Side-chain choices in a minibinder against a phage protein

The target is a phage protein, or possibly one domain of it, with this sequence: MAERFRKKPVVIEARQTGVNYDIDCEILAWSGGKLRHPDETEPNELFVIPTLEGQMVVSIGDWVIQGVKGEFYPCKPDIFEQTYEKEN

The starting design is a helical minibinder of 67 residues: SVQELVERADEMPSDEERRRLLFELVAADPAEFVRAATRAIRSGRISPSFRDRLRRMVRALTELLAA

Predicted starting complex, target first:
Amino acid sequence: MAERFRKKPVVIEARQTGVNYDIDCEILAWSGGKLRHPDETEPNELFVIPTLEGQMVVSIGDWVIQGVKGEFYPCKPDIFEQTYEKEN
Amino acid sequence: SVQELVERADEMPSDEERRRLLFELVAADPAEFVRAATRAIRSGRISPSFRDRLRRMVRALTELLAA
Repeated sequence: MAERFRKKPVVIEARQTGVNYDIDCEILAWSGGKLRHPDETEPNELFVIPTLEGQMVVSIGDWVIQGVKGEFYPCKPDIFEQTYEKEN
Repeated sequence: SVQELVERADEMPSDEERRRLLFELVAADPAEFVRAATRAIRSGRISPSFRDRLRRMVRALTELLAA
């Protein structure tokens, strides 16, 4: 029978895209993201984040999270609201 | 020219259209965008509000290109 565990709480940094284009550009730079050629982009794609598992698409409105190991990844806004709360 | 396209973005009716144009230019050649946007900032032909946003973009992209 599988054992049950509770994940230790962690604090992360996150910024939401889609507010303003200059802020989106700051998030691109902060995350180390890459802009793809317009012919290769997906609908509503702002940029991609390179990861060990491949490129992850950041769509307008997605949050970009910096994990505890410094890794960046996107999160859909509804998932983010369900998963995270603002720290104090 | 890229500078003229950057300056034209100031005249667009919405931030969504400005973002689309500016990000296409950045994707095509981010170093050229930084040079062209810097010239547009100095030209006196764009609004103060747009100039301030372009400065933010130039700063962010300069840091990205240096990494």

The site centres on a target helix bearing Tyr21, Asp22, Asp24, Cys25, Glu26, Leu28 and Ala29. Around it lie loop residues, including Asn20, Leu35 and Pro38, and the strand residue Leu46. All structures and binding effects here are computed predictions, not experimental measurements.

Each trial makes one mutation in the working design, meaning the best binder so far, and is judged against it.

Trial 1. What does Arg56Glu, a charge reversal in binder helix 4, do to binding? Prediction: The variant is predicted to bind far more weakly. Arg56 lies against target Asp22 and forms a salt bridge with it, whereas the variant has no reliable placement on the target. Glutamate probably turns an attraction into a repulsion. The working design keeps Arg56.

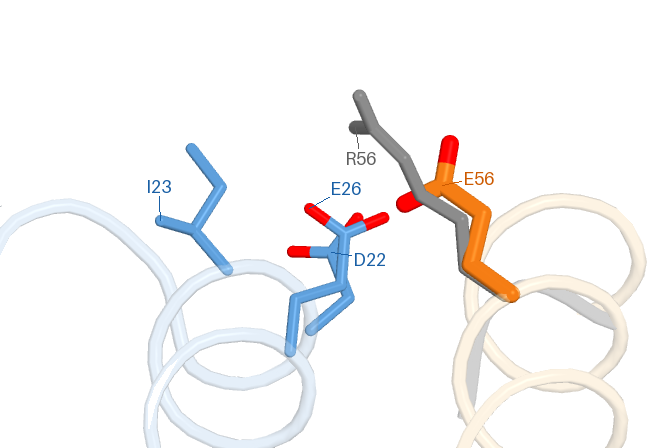
Arg56Glu overlaid on the working design's pose near target Asp22, Ile23 and Glu26, with the old side chain gray, the new one orange and target residues blue. The close-ups each come from a single predicted structure, whose polar contacts are dashed; the description keeps to bonds found in a majority of the models.

Trial 2. How does the binder respond to Arg53Phe, which puts an aromatic ring in helix 4? Prediction: This mutation is expected to reduce affinity sharply. Arg53 hydrogen-bonds to target Asn20 and rests against Tyr21 and Asp22. The phenylalanine side chain has neither a charge nor a hydrogen-bond donor, which may be why no convincing complex emerges. The mutation is dropped.

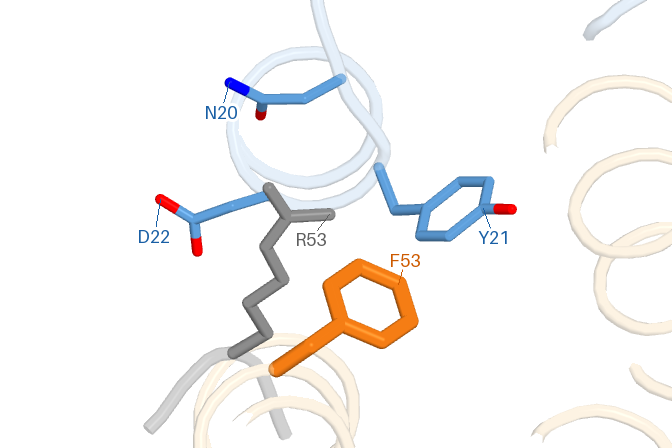
Arg53Phe, with target Asn20, Tyr21 and Asp22.

Trial 3. What follows from Arg19Val in binder helix 2? Prediction: The variant is much less likely to bind, by the model. The long Arg19 side chain reaches target Tyr21, Leu46 and Ile60, while with valine the binder's position is uncertain. A short, branched residue probably cannot span that distance, and it is also less suited to a helix. Arg19 stays.

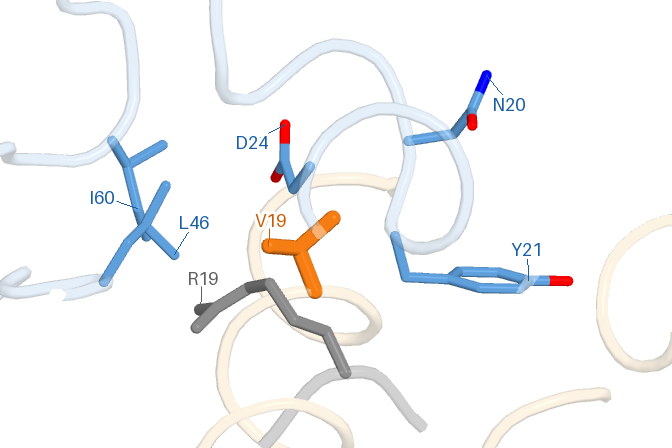
Arg19Val, with target Asn20, Tyr21, Asp24, Leu46 and Ile60.

Trial 4. What is the effect of an aliphatic side chain in helix 4, through Arg53Leu? Prediction: It is predicted to weaken binding greatly, and no dependable pose is found. Leucine suits a helix and could in principle touch target Tyr21, but it cannot reproduce arginine's hydrogen bond to target Asn20. Nonpolar contact alone seems insufficient here, and Arg53 is retained.

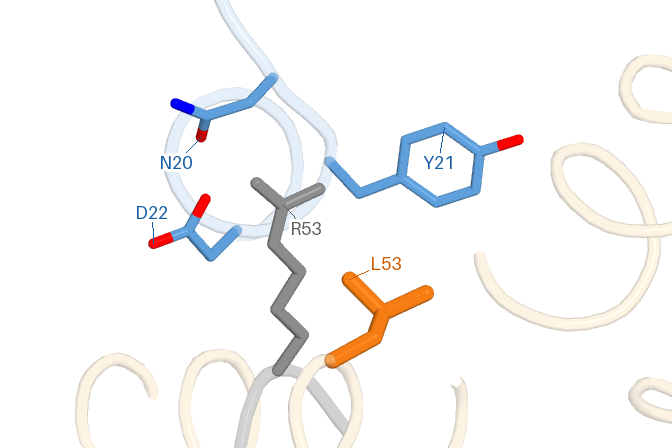
Arg53Leu beside target Asn20, Tyr21 and Asp22.

Trial 5. How does Leu61Asp, further along binder helix 4, fare? Prediction: A large loss of affinity is expected. Leu61 sits against target Cys25, and the aspartate variant cannot be placed with confidence. A likely reason is that aspartate removes a hydrophobic contact and puts a charge where shedding water would be costly. Leu61 remains.

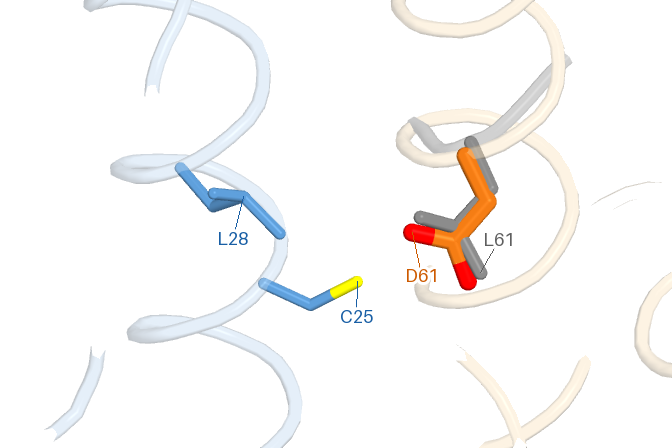
Leu61Asp overlaid on the working design's pose, with target Cys25 and Leu28.

Trial 6. What happens with Leu61Tyr at the same position? Prediction: This variant is also predicted to bind far more weakly. Leucine's contact with target Cys25 gives way to an unresolved interface. Tyrosine may be too bulky or too polar, and together with the aspartate result this suggests a need for a nonpolar side chain of moderate size. The working design is unchanged.

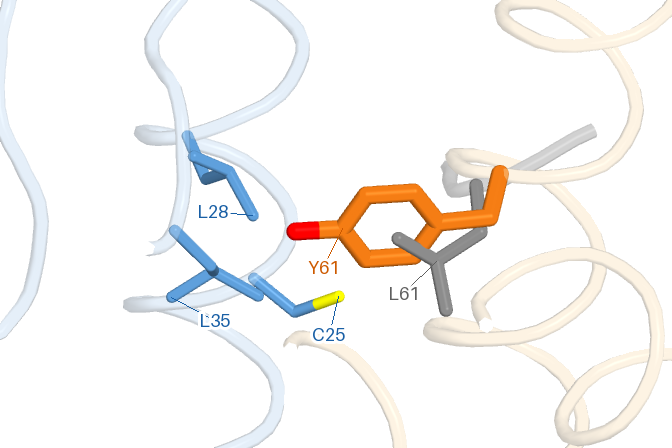
Leu61Tyr overlaid on the working design's pose, with target Cys25, Leu28 and Leu35.

Trial 7. What does Glu24Phe, exchanging an acid for a ring in binder helix 2, do? Prediction: It is predicted to strengthen binding. Both side chains contact target Pro38, but an aromatic face is plausibly a better partner for proline's nonpolar ring. Elsewhere, binder Ala27 gains contact with target Pro38 and binder Arg56 with target Ile23, while binder Phe23 loses touch with target Leu35. Glu24Phe enters the working design.

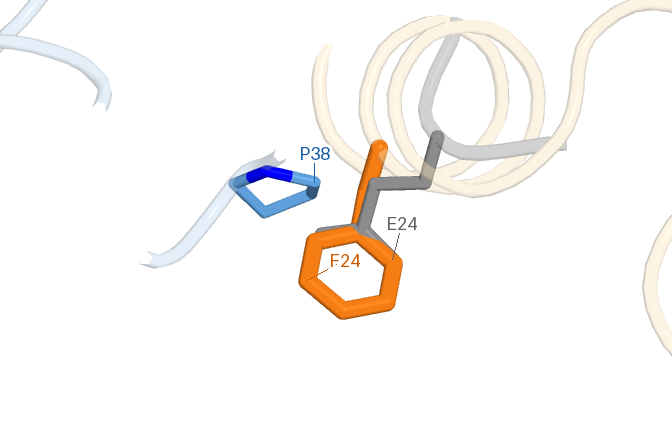
Glu24Phe next to target Pro38.

Trial 8. How does Pro30Ile in binder helix 3 affect the complex? Prediction: The model makes this variant far less likely to bind. In the working design Pro30 leans on target Leu35, but isoleucine yields no trustworthy arrangement. Proline may set the backbone geometry where helix 2 leads into helix 3, or isoleucine may crowd the target loop. Pro30 is kept.

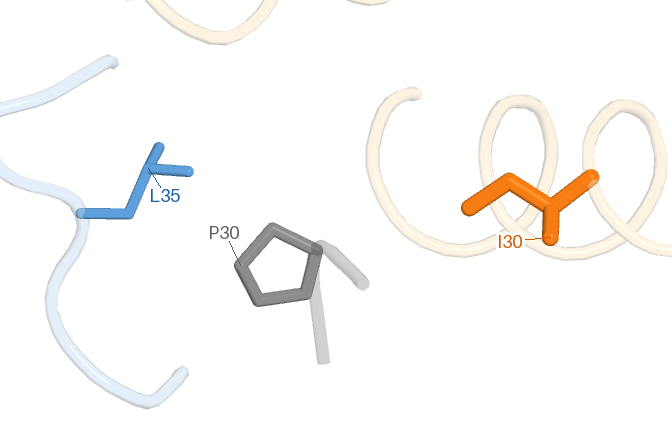
Pro30Ile overlaid on the working design's pose, with target Leu35.

Trial 9. What comes of Ala60Lys, which adds a positive charge to binder helix 4? Prediction: It is predicted to diminish binding severely. The methyl group of Ala60 fits against target Cys25 and Glu26. Although lysine might seem a partner for that glutamate, the variant has no well-defined pose, suggesting too little room for a long side chain. Ala60 stays.

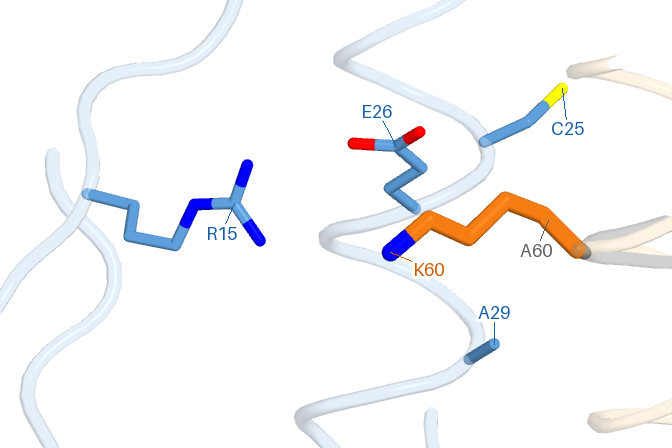
Ala60Lys overlaid on the working design's pose, with target Arg15, Cys25, Glu26 and Ala29.

Trial 10. What is the result of shortening a helix 2 side chain with Arg18Ala? Prediction: The variant is predicted to bind more tightly. Alanine touches target Tyr21, as arginine does, and binder Phe23 regains its contact with target Leu35. Arg18 has no salt bridge to the target to lose, so trimming it may let the helix settle more comfortably. Arg18Ala is carried forward alongside Glu24Phe.

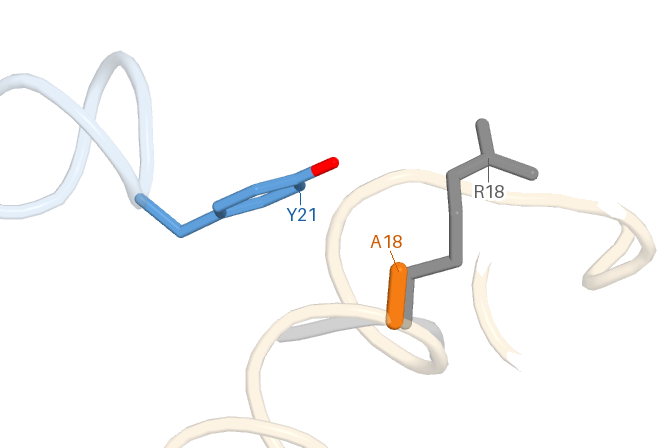
Arg18Ala beside target Tyr21.

Trial 11. How does this working design respond to Arg53Tyr in helix 4? Prediction: Affinity is expected to fall steeply. In the current complex, Arg53 contacts target Tyr21 and Asp22 and forms a salt bridge with the latter. Tyrosine can donate a hydrogen bond but brings no positive charge, which probably explains why no credible pose appears. The mutation is set aside.

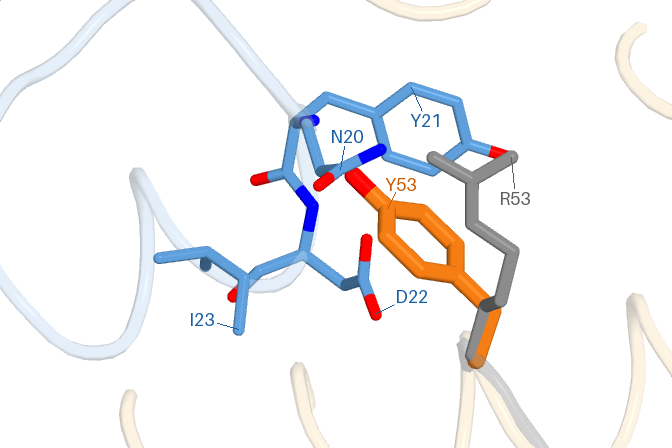
Arg53Tyr overlaid on the working design's pose, with target Asn20, Tyr21, Asp22 and Ile23.

Trial 12. What does Phe50Val in binder helix 4 change? Prediction: Binding is predicted to become much weaker. Phe50 only grazes target Tyr21, yet the valine variant has no reliable binding position. So faint a contact does not explain the size of the effect, though the ring may also support the binder's own fold. Phe50 is retained.

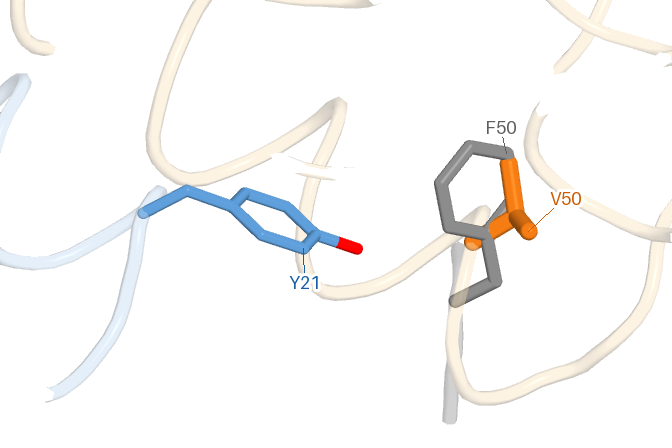
Phe50Val overlaid on the working design's pose, with target Tyr21.

Trial 13. How does Leu64Glu, near the end of binder helix 4, fare? Prediction: It leaves the design much less likely to bind, by the model. Leu64 covers target Leu28 and Ala29, whereas the glutamate variant's contacts cannot be established. Those nonpolar target side chains presumably offer a carboxylate nothing in return for the water it would lose. Leu64 stays.

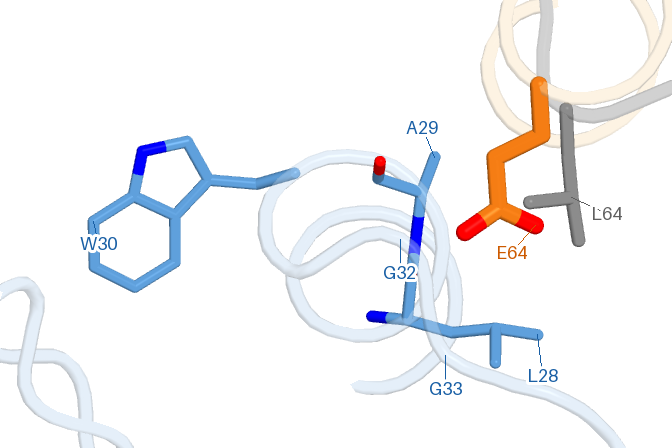
Leu64Glu overlaid on the working design's pose, with target Leu28, Ala29, Trp30, Gly32 and Gly33.

Trial 14. What happens when Arg53Ile places a branched side chain in helix 4? Prediction: The mutation is predicted to weaken binding drastically. Isoleucine cannot form arginine's salt bridge to target Asp22, and the variant finds no clear seat on the target. Since helix-friendly leucine also fares badly here, lost polar interactions are a likelier cause than branching near the backbone. Arg53 remains.

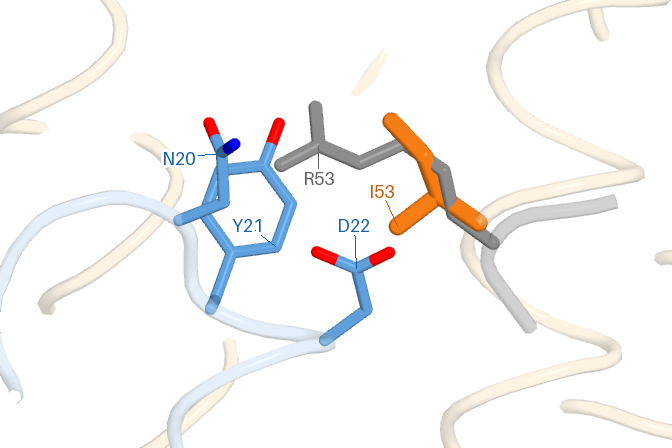
Arg53Ile, with target Asn20, Tyr21 and Asp22.

Trial 15. What is the effect of Met57Trp in binder helix 4? Prediction: It is expected to reduce affinity greatly. Met57 lies in the middle of the interface, against target Tyr21, Asp22 and Cys25, and with tryptophan the complex becomes uncertain. Flexible methionine can probably follow a contour that a broad, rigid indole cannot. The working design keeps Met57.

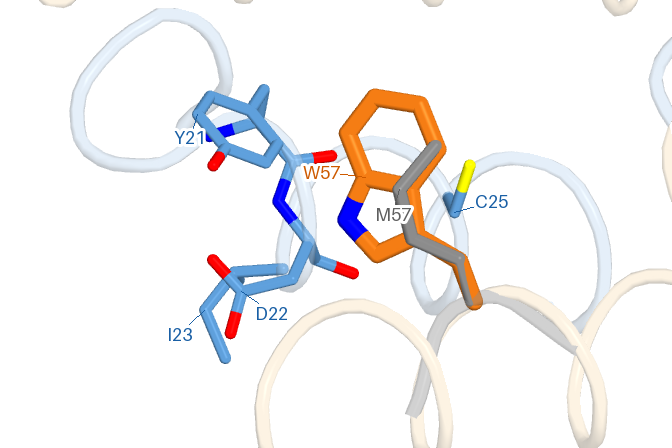
Met57Trp overlaid on the working design's pose, with target Tyr21, Asp22, Ile23 and Cys25.

Trial 16. What does Arg53Trp, one helical turn away, do to binding? Prediction: The variant is predicted to bind far more weakly. Arginine's contact with target Tyr21 and salt bridge to Asp22 are replaced by no dependable interface. Tryptophan offers ample surface and a hydrogen-bond donor, so the missing features appear to be charge and flexible reach. The mutation is not adopted.

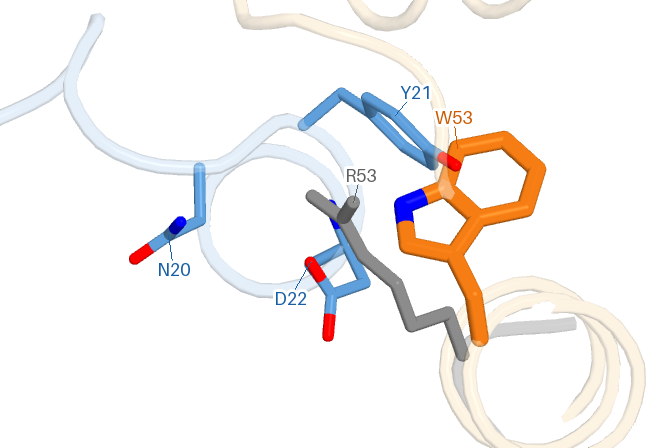
Arg53Trp overlaid on the working design's pose, with target Asn20, Tyr21 and Asp22.

Trial 17. How does the design respond to Ala27Ile, which enlarges a helix 2 side chain? Prediction: The change is predicted to diminish binding sharply. In the working design Ala27 just brushes target Leu35 and Arg36, and the isoleucine variant cannot be positioned reliably. These light contacts leave the cause unclear, although added bulk could hold the helix away from the target loop. Ala27 is kept.

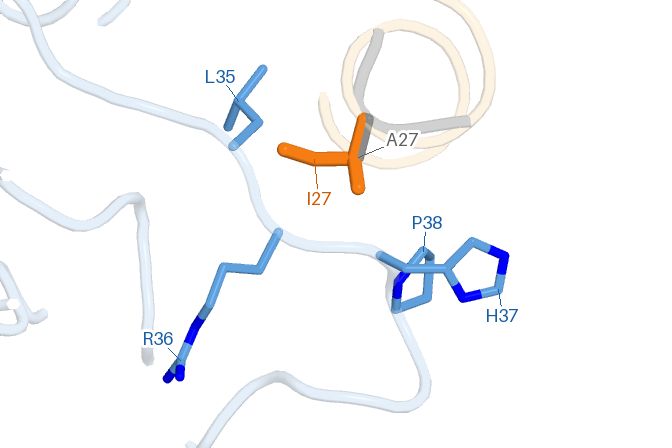
Ala27Ile overlaid on the working design's pose, with target Leu35, Arg36, His37 and Pro38.

Trial 18. What does Arg56Glu do in helix 4 now that the binder carries Glu24Phe and Arg18Ala? Prediction: As in trial 1, the variant is far less likely to bind, by the model. Arg56 still forms its salt bridge with target Asp22, and reversing the charge again leaves no convincing complex. The helix 2 mutations apparently cannot offset placing an acid opposite an acid. Arg56 stays.

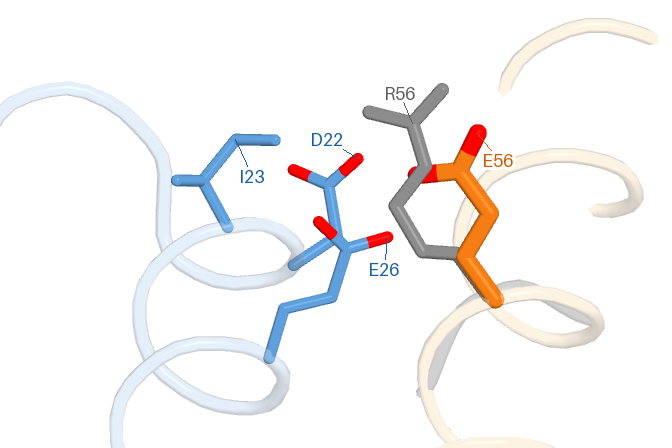
Arg56Glu overlaid on the working design's pose, with target Asp22, Ile23 and Glu26.

Trial 19. What follows from Asp15Glu, which lengthens an acidic side chain in binder helix 2? Prediction: It is expected to enhance affinity. Asp15 touches only target Tyr21, while Glu15 also reaches target Asn20 and hydrogen-bonds to the Tyr21 backbone. Binder Phe50 now makes fuller contact with that tyrosine too. These gains seem to outweigh bringing Glu15 close to the like charge of target Asp22. The mutation joins the working design.

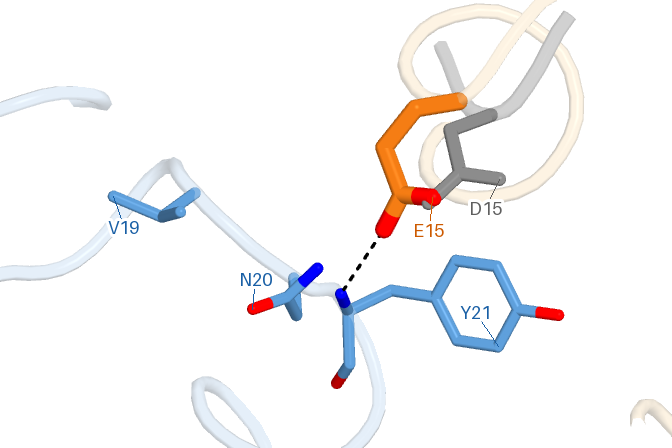
Asp15Glu, with target Val19, Asn20 and Tyr21.

The best design of the series combines Asp15Glu, Arg18Ala and Glu24Phe. It has a confidently modelled interface and is predicted to bind far more tightly than the starting design.

Its sequence is: SVQELVERADEMPSEEEARRLLFFLVAADPAEFVRAATRAIRSGRISPSFRDRLRRMVRALTELLAA

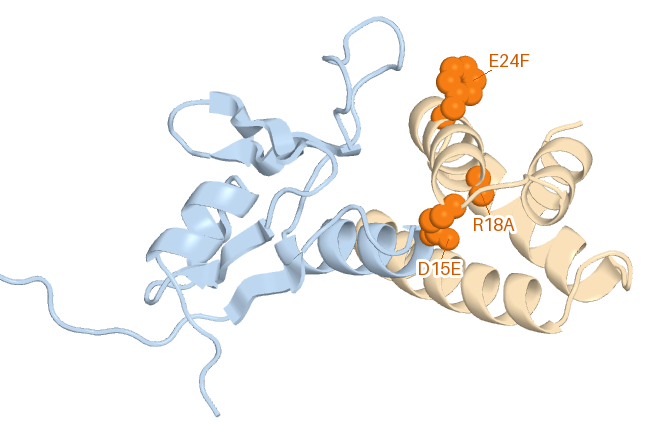
The whole final complex, with the target pale blue, the binder pale orange and the side chains changed by Asp15Glu, Arg18Ala and Glu24Phe as orange spheres.

On binder helix 4, the predictions favor positive charge next to a closely fitted nonpolar strip. Arg53 and Arg56 both pair with target Asp22, and arginine is preferred over every replacement tried at either position. The strip runs along the target helix, with flexible Met57 against target Tyr21, Asp22 and Cys25, small Ala60 against target Cys25 and Glu26, Leu61 on target Cys25, and Leu64 over target Leu28 and Ala29.

Target Tyr21 is the other focus of the interface, surrounded by binder Glu15, Ala18, Arg19, Leu22 and Phe23 from helix 2, along with Phe50 from helix 4. Here the predictions favor glutamate at 15 to reach the target backbone, a small residue at 18, and the long arginine at 19 and aromatic ring at 50 over valine. Toward the target loop, they favor phenylalanine at binder position 24 against target Pro38, with alanine at 27 and proline at 30.

The predictions argue against acids at binder positions 56, 61 and 64, aromatic or aliphatic replacements at 53, and bulkier side chains at 27, 30, 57, 60 and 61. They also advise care with positions such as 27 and 50, where even a residue that scarcely meets the target can matter greatly to computed binding.